# Fitting a minibinder to the pilus assembly protein PilM

The surface this binder covers on Clostridium PilM consists of a helix, a neighboring strand and nearby loops, with hydrophobic side chains lying among charged and polar ones. The binder has 72 residues in three helices, the first two of which face the target.

Target sequence: MKVGIDINNRKILLTVVEKMKERGHWVVDLSNEERGNKGQIVFRKTLLANVTKVDFYMGIEFVDNISKYELFYDENFLSEVCCNELKKVITRLNKELNCIGGSNLYLVKNTNSPAVYMKIPMEDRDIIEDYCLDEIIEILLKMQ

Starting binder: NFRAMQEIGKKAEKAFDESKASRALQERLVEALQEALQALGEDAGSPTPSPELRRALRSFDRALREVEKANQ

The predicted pose of the binder on its target:
């Protein structure tokens, strides 16, 4: 499958990209440097995902000054399955993932493929890196 | 530069739809497209393309033609 990956942490990004490629998948790395305004960045990511015809888009943003895990998706079968599987992963950390359907996030709304975008508290980055990446990758492999 | 981004995106989309090129060639086109889109975003407001934008657009055109040739 061809997967659009957008992760705002370089180490985690490279790990996910490498492991997906080792499993024989094609990864379109949509992570960009912080050049230009946020609107332009989001537009370019969406354009790239649509032009390259990705089968699924996953964004992960580690965010300062939030305490809750949120996942934004546009309502479709694969994105709902992804939400439910990610809930299981986050629940094992004794945290709650709040899945928000009908999202107005530009990337989720305007990407032609099924798309999810997850915001994670920055303070939990190391826990996600150490304990969750393999499970997240296995979830991505099911988005066919 | 919104229109310019859409124009190069449209050209690349056609090449990806035909998808006869190797994965390696298509990945190079993705990378070149990303760099060209980024350069277009950075060059907004200039009437004359910067050397960086011209270089990125030439690299994109080269990568695109390699994929188009493979698709024939």
């Amino acid at each position: 499958m061809k997967v659009g990956i957008d992760i705002n942490n370089r180490k985690i990004l490279l790990t996910v990209v490498e492991k997906m490629k080792e499993r024989g998948h094609w990864v379109v790395d949509l992570s960009n440097e912080e050049r230009g305004n946020k609107g332009q960045i989001v537009f370019r990511k969406t354009l790239l995902a649509n032009v390259t015809k990705v089968d699924f888009y996953m964004g992960i943003e580690f965010v300062d000054n939030i305490s809750k895990y949120e996942l934004f998706y546009d309502e479709n079968f694969l994105s709902e399955v992804c939400c439910n599987e990610l809930k299981k992963v986050i629940t094992r950390l004794n945290k709650e993932l709040n899945c928000i359907g009908g999202s107005n996030l530009y990337l989720v709304k305007n990407t032609n493929s099924p798309a999810v975008y997850m915001k994670i508290p920055m303070e939990d980055r190391d826990i996600i890196e150490d304990y969750c990446l393999d499970e997240i990758i296995e979830i991505l492999l099911k988005m066919q | 530069n919104f229109r310019a981004m859409q124009e190069i995106g449209k050209k690349a989309e056609k090449a990806f739809d035909e998808s006869k090129a190797s994965r390696a060639l298509q990945e190079r086109l993705v990378e070149a497209l990303q760099e060209a889109l980024q350069a277009l975003g950075e060059d907004a407001g200039s009437p004359t393309p910067s050397p960086e934008l011209r270089r990125a657009l030439r690299s994109f055109d080269r990568a695109l033609r390699e994929v188009e040739k493979a698709n024939q």

Every structure and outcome here comes from computation, and none from measurement. Each design adds swaps to the template, meaning the best binder so far, and is compared with it. Target residues are marked "PilM" or "target"; all others belong to the binder.

## Design 1

What follows from M5N+E13Y+Q34W? M5 rests on target F43 and R44, E13 touches target V51 and pairs with PilM K53, and Q34 touches target L48 while hydrogen-bonding to the PilM D29 backbone.

Result: The set is predicted to be very harmful. W34 spreads across several residues, including target R44 and K45, but this probably cannot repay the lost backbone bond and salt bridge.

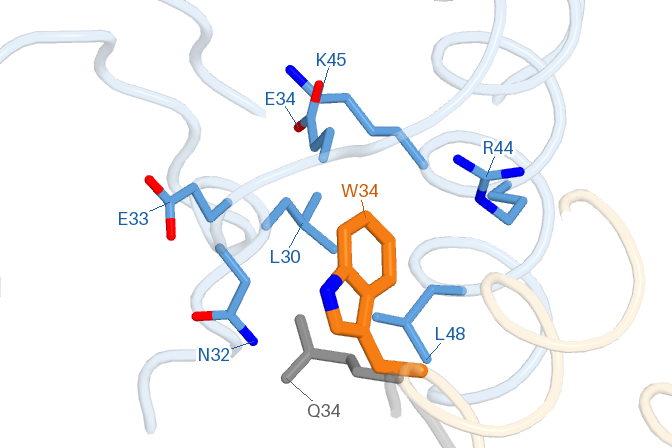
Q34W near target N32, R44, K45 and L48, with the old side chain gray, the new one orange and target residues blue. The close-ups each come from a single predicted structure, whose polar contacts are dashed; the discussion ignores those that don't recur across predictions.

## Design 2

How does A12L+L33F+E42W fare? A12 grazes target V51, L33 lies against target L48 and V51, and E42 forms a salt bridge with PilM R35.

Result: Together, these swaps are predicted to be harmful. L12 meets target V51 and F33 adds target L47, but F16 shifts off PilM V51 and W42 cannot keep the salt bridge. No single cause is isolated.

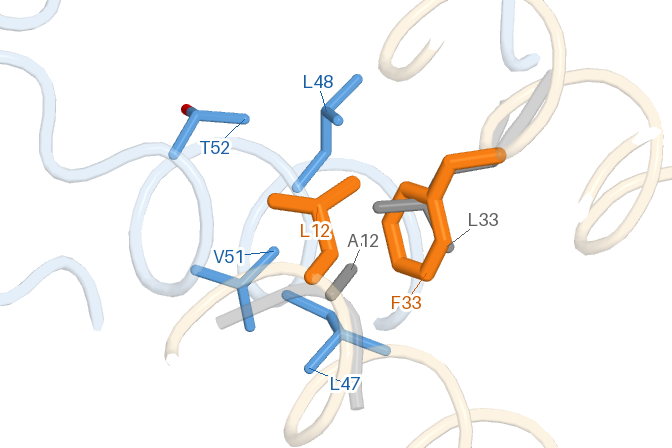
L33F and A12L beside target L47, L48, V51 and T52.

## Design 3

Q34 bonds to the target D29 backbone, L37 covers target R44 and L47, and G41 skims target Q40 and R44. What does Q34K+L37R+G41D do?

Result: It is predicted to be very harmful, and the binder cannot be placed reliably. One plausible cause is the charge introduced where L37 supplies hydrophobic packing.

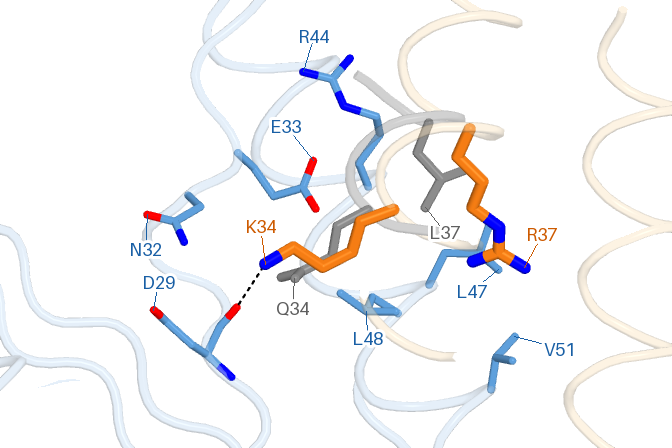
L37R and Q34K with target D29, R44, L47 and L48.

## Design 4

What is the effect of E13D+R23Q+A44N? E13 pairs with PilM K53, R23 leans on target W26 and bonds to the target G24 backbone, and loop residue A44 has no lasting contact.

Result: The change is predicted to be harmless but brings no gain, so the template stays. The shorter D13 keeps the salt bridge, and Q23 still touches PilM W26 without the backbone bond. Preserving charge and packing may be enough here.

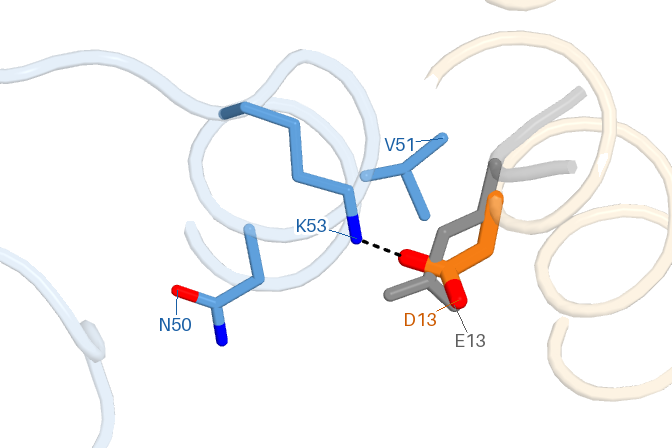
E13D next to target N50, V51 and K53.

## Design 5

On helix 1, M5 and Q6 both touch PilM F43, while E13 pairs with PilM K53. What happens with M5V+Q6W+E13Y?

Result: This trio is predicted to be harmful. V5 only brushes target F43 and L47, W6 finds no stable partner, and Y13 keeps its packing without the salt bridge. Both contact sites seem to loosen.

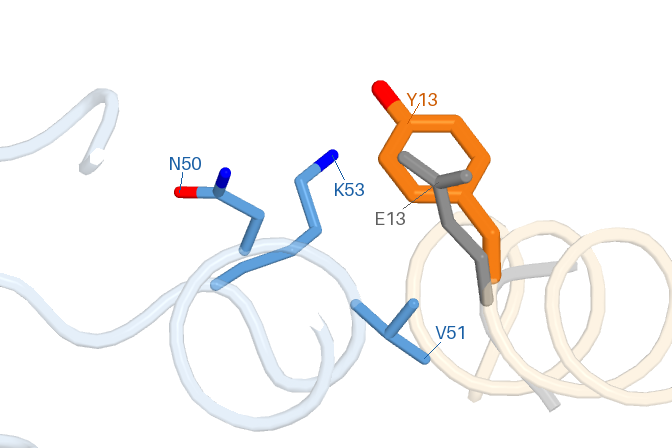
E13Y alongside target N50, V51 and K53.

## Design 6

How does F2Y+M5Y+Q34K compare? F2 and M5 sit against PilM F43, with M5 also on target R44, and Q34 bonds to the target D29 backbone.

Result: The combination is predicted to be helpful and becomes the template. Both tyrosines touch target Q40 and F43, and Y5 hydrogen-bonds to target Q40 and R44. K34 bonds to the backbone at PilM D29 and S31 and forms a salt bridge with that aspartate. Adding polar bonds while retaining packing is the likely benefit, though the swaps share the credit.

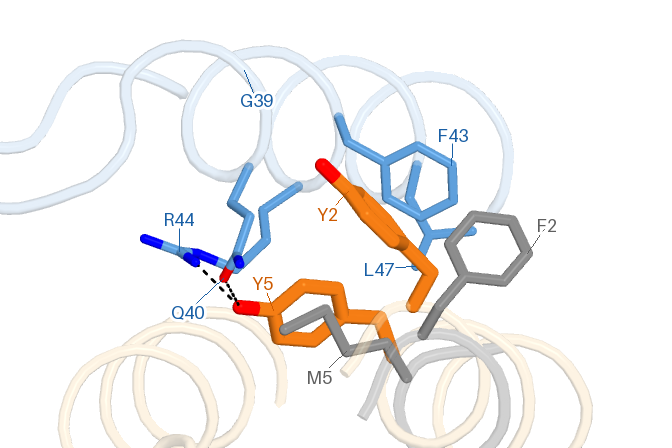
M5Y and F2Y around target Q40, F43, R44 and L47.

## Design 7

N1 lightly touches PilM Q40, and F16 rests on target V51 and T52. What comes of N1L+F16N?

Result: The pair is predicted to be very harmful. L1 settles against target Q40, Y5 loses its bond to that residue, and N16 makes no lasting contact. A small polar side chain probably leaves the end of the target helix poorly covered.

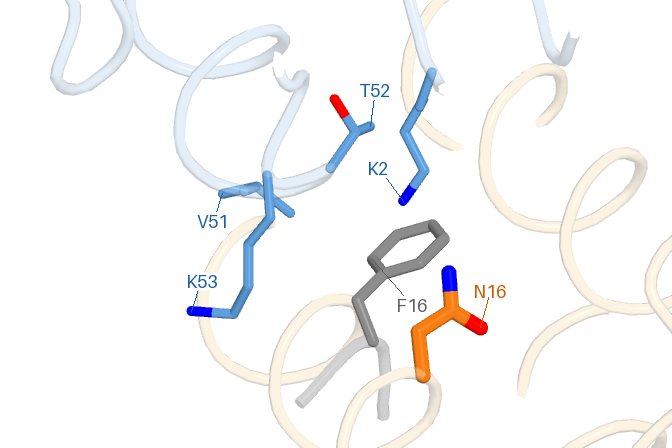
F16N near target V51, T52 and K53.

## Design 8

What about S19A+E42A+E68Q? S19 and E68 have no regular target partner, and E42 only grazes PilM E34 in this template.

Result: These swaps are predicted to be harmful. None of the new residues engages the target, yet E13 loses packing against PilM K53 and R23 loses its bond to the target G24 backbone. Contacts at the swapped positions do not explain this.

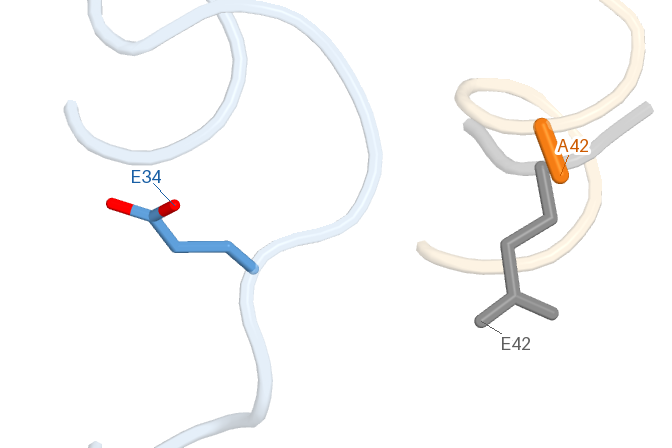
E42A beside target E34.

## Design 9

Neither L40 on helix 2 nor S59 on helix 3 consistently touches the target. How does L40I+S59D turn out?

Result: It is predicted to be harmless, about level with the template, which is retained. The new side chains also stay clear of PilM, presumably why little changes.

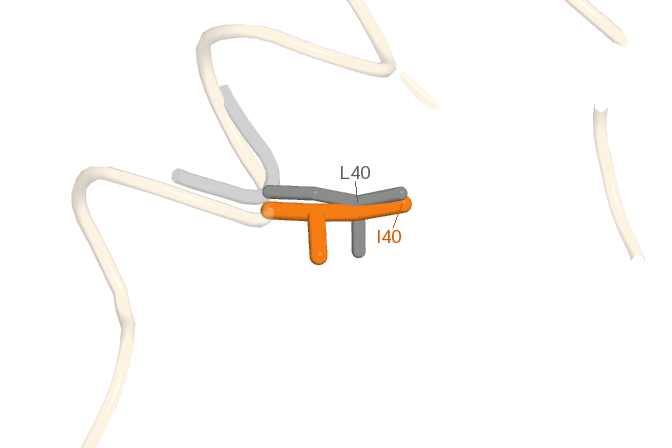
L40I, with no target residue near enough to draw.

## Design 10

What does G9W+E13W bring? G9 just reaches target V51, while E13 lies against that valine and pairs with PilM K53.

Result: The tryptophans are predicted to be very harmful. W9 covers target L47 and V51, and W13 adds target N50 but gives up the salt bridge. Y2, Y5 and Q6 all lose contacts, suggesting that the bulk displaces the start of helix 1.

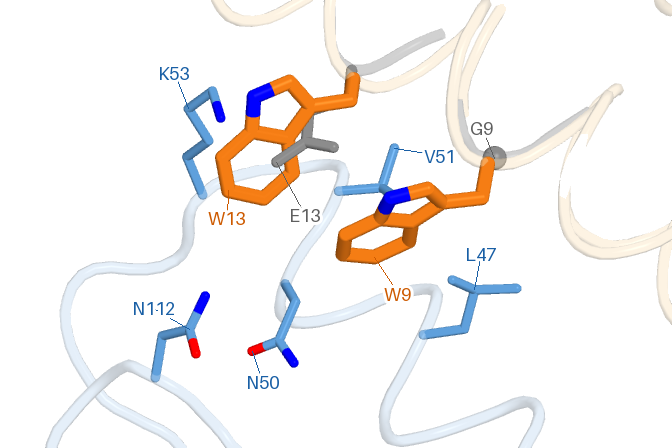
E13W and G9W with target L47, N50, V51 and K53.

## Design 11

F16 touches target V51 and T52, Q26 touches target W26, and L37 touches target R44. Where does F16E+Q26L+L37R lead?

Result: The set is predicted to be very harmful, leaving no dependable model of the complex. Charges replace hydrophobic interface residues, a likely cause. L37R also features in design 3, though neither design tests it alone.

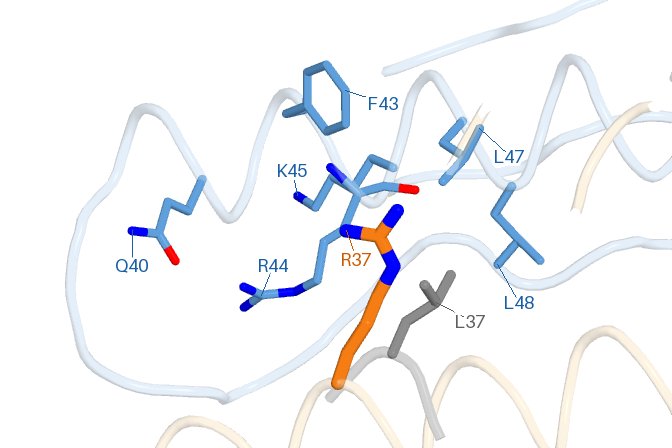
L37R laid onto the template's pose, near target F43, R44, L47 and L48.

## Design 12

How does N1E+Y5H+Q38V perform? N1 skims PilM Q40, Y5 bonds to target Q40 and R44 beside target F43, and Q38 brushes target N32, E34 and R44.

Result: With little net change, the swaps are predicted to be harmless, and the template stands. H5 keeps only PilM F43, and K34 loses its salt bridge. Possibly in compensation, V38 meets target R35 and R44, and the G41 backbone bonds to target Q40.

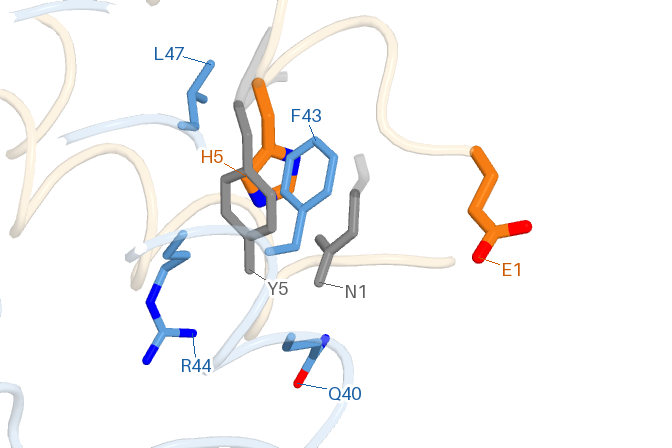
Y5H and N1E near target Q40, F43 and R44.

## Design 13

What happens with N1L+Q6V+K34L? N1 grazes target Q40, Q6 touches target F43, and K34 lies on target L48 while bonding to PilM D29 and S31.

Result: This change is predicted to be very harmful. The new side chains all find packing, but L34 cannot make lysine's polar bonds, which may be the main cost. As in design 7, N1L also coincides with Y5 losing its bond to PilM Q40.

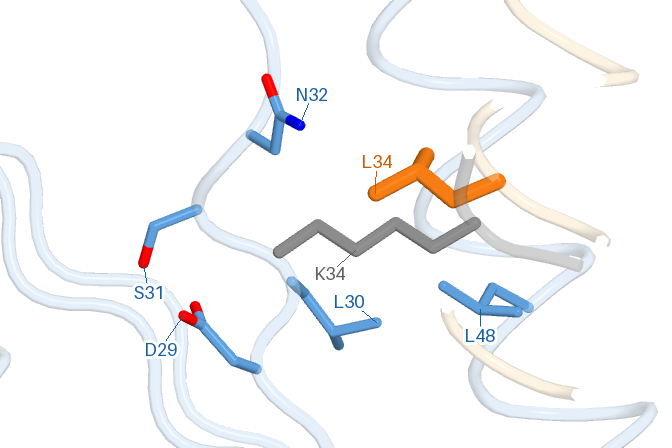
K34L beside target D29, S31, N32 and L48.

## Design 14

Y2 contacts target Q40 and F43, E13 pairs with PilM K53, and L33 nestles against target L48 and V51. What is the outcome of Y2I+E13D+L33R?

Result: The swaps are predicted to be very harmful, and no trustworthy binding arrangement emerges. Since design 4 tolerates E13D, suspicion falls on the arginine facing a hydrophobic patch, although losing the ring at position 2 may contribute.

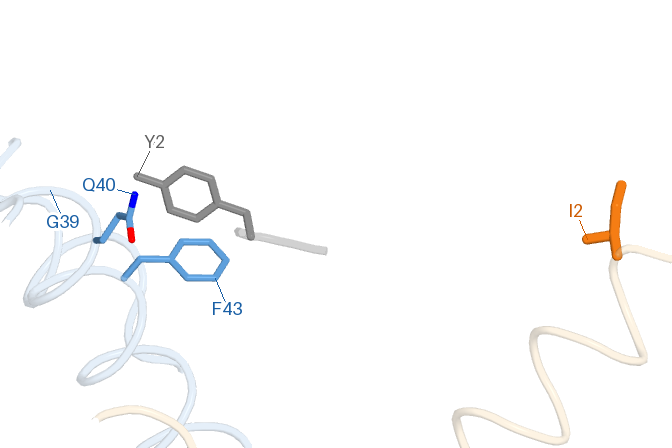
Y2I overlaid on the template's pose, with target G39, Q40 and F43.

## Design 15

How does Y5T+R23F+K34E fare? Y5 bonds to target Q40 and R44, R23 to the backbone of target G24 and H25, and K34 to target D29 and S31.

Result: In combination they are predicted to be very harmful. Those bonds vanish, Y2 and Q6 come off PilM F43, and T5 scarcely reaches it. Binder E34 bonds to target N32 instead, perhaps repelled by the like charge of PilM D29.

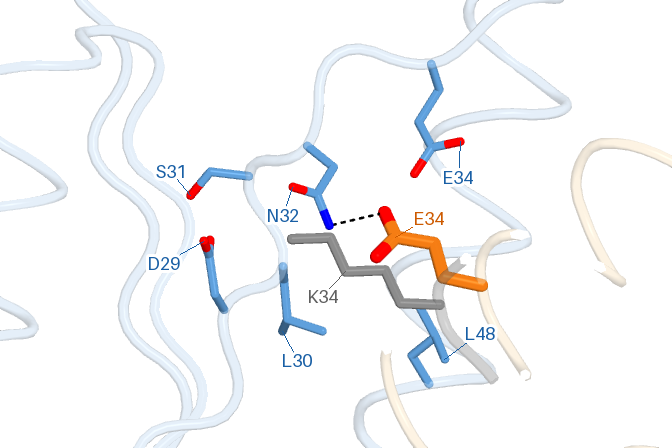
K34E among target D29, S31, N32 and L48.

## Design 16

A12 skims target V51, Q26 rests on target W26, and Q38 brushes target N32, E34 and R44. What does A12I+Q26F+Q38K do?

Result: It is predicted to be very harmful. Each new residue gains packing, with F26 spanning target K2, W26 and V28. However, Y2, Y5 and Q6 lose contacts, and E31 approaches the similarly charged PilM D29. The local gains may come from seating the whole binder less favorably.

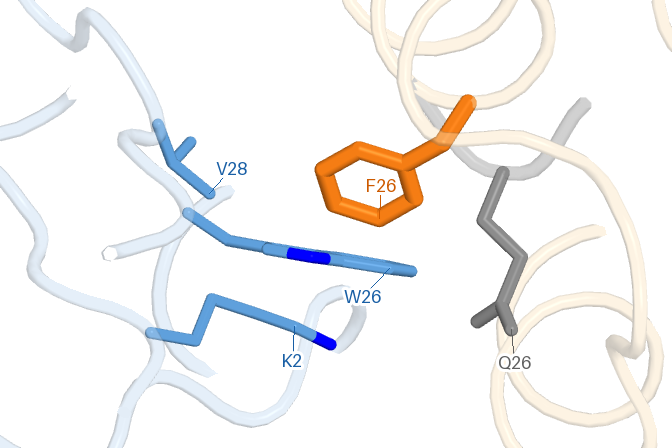
Q26F against target K2, W26 and V28.

## Design 17

What follows from R23Y+E27F? Both original residues lie against PilM W26, and R23 also bonds to the backbone of target G24 and H25.

Result: The aromatic pair is predicted to be harmful. Y23 stays on PilM W26 without the backbone bonds, while F27 makes only glancing contact. Flexible polar side chains seem to suit this edge better.

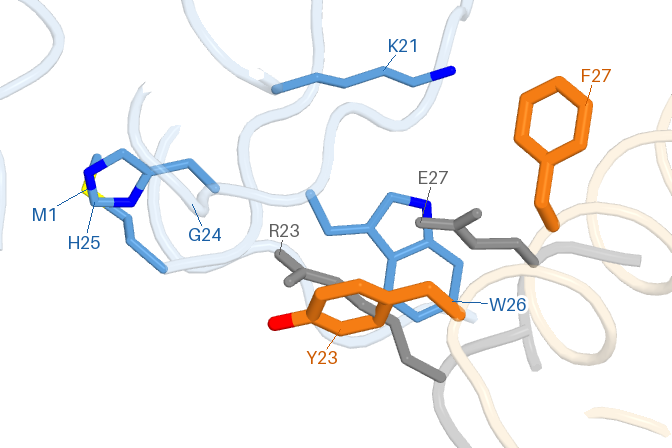
R23Y and E27F near target K21, G24, H25 and W26.

## Design 18

F16 sits on target V51 and T52, and L33 on target L48 and V51. How does F16L+L33F compare?

Result: The exchange is predicted to be helpful and becomes the template. F33 extends to PilM L47 while holding its earlier partners, and L16 retains target T52. Because L33F also appears in design 2, its value may depend on its neighbors, with the smaller L16 perhaps making room for the ring.

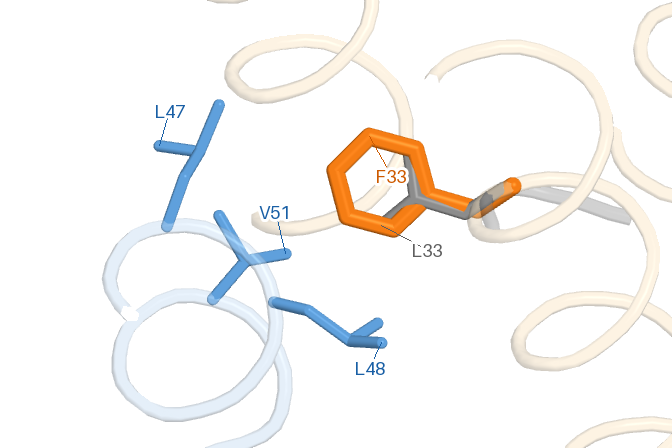
L33F against target L47, L48 and V51.

## Design 19

What is the effect of F33S+Q38W+G41V? F33 covers target L47, L48 and V51, Q38 grazes target N32 and R44, and G41 skims target Q40 and R44.

Result: The trio is predicted to be very harmful, with the binder's placement left uncertain. Serine probably empties the hydrophobic center of the interface, and the larger residues at 38 and 41 may add crowding.

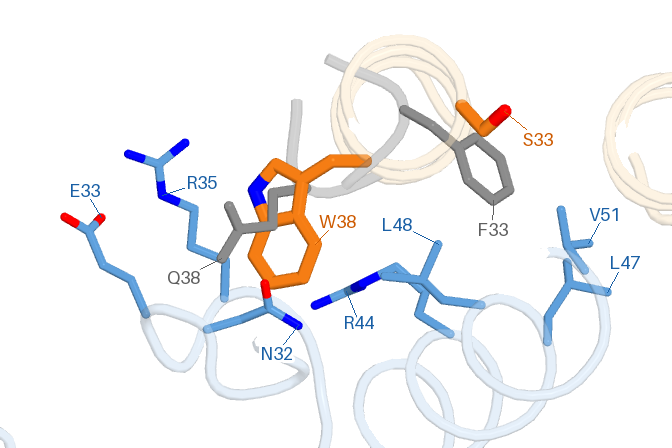
Q38W and F33S with target N32, R44, L47, L48 and V51.

## What does PilM want from a binder?

The best overall is design 18, which carries F2Y+M5Y+F16L+L33F+Q34K. It has a confidently modelled interface and is predicted to be far better than the start.

Final binder: NYRAYQEIGKKAEKALDESKASRALQERLVEAFKEALQALGEDAGSPTPSPELRRALRSFDRALREVEKANQ

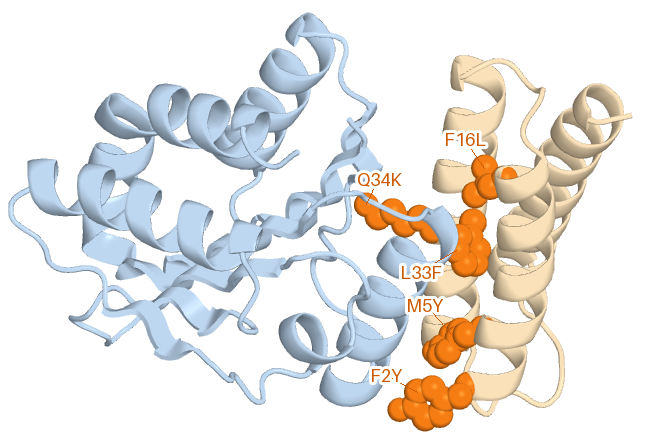
The final complex, with PilM pale blue, the binder pale orange and side chains that differ from the start as orange spheres.

The predictions favor hydrophobic cover along the target helix: F33 on PilM L47, L48 and V51, L16 on PilM T52, and L37 on PilM R44. Near the start of helix 1, they favor aromatic rings at positions 2 and 5 against target F43. Y5 adds hydrogen bonds, although histidine is tolerated there in one combination.

Around this center, the preferred residues are polar: lysine at 34 for target D29 and the nearby backbone, an acid at 13 joining D17 at target K53, and flexible side chains at 23, 26 and 27 around target W26.

The predictions disfavor designs with charged or small polar residues at 16, 33 or 37, an acid or a hydrophobic residue at 34, or added bulk at 9, 12 or 13. These lessons are inferred from swaps made in groups, but one pattern recurs: extra packing seldom helps when it comes at the expense of established contacts elsewhere.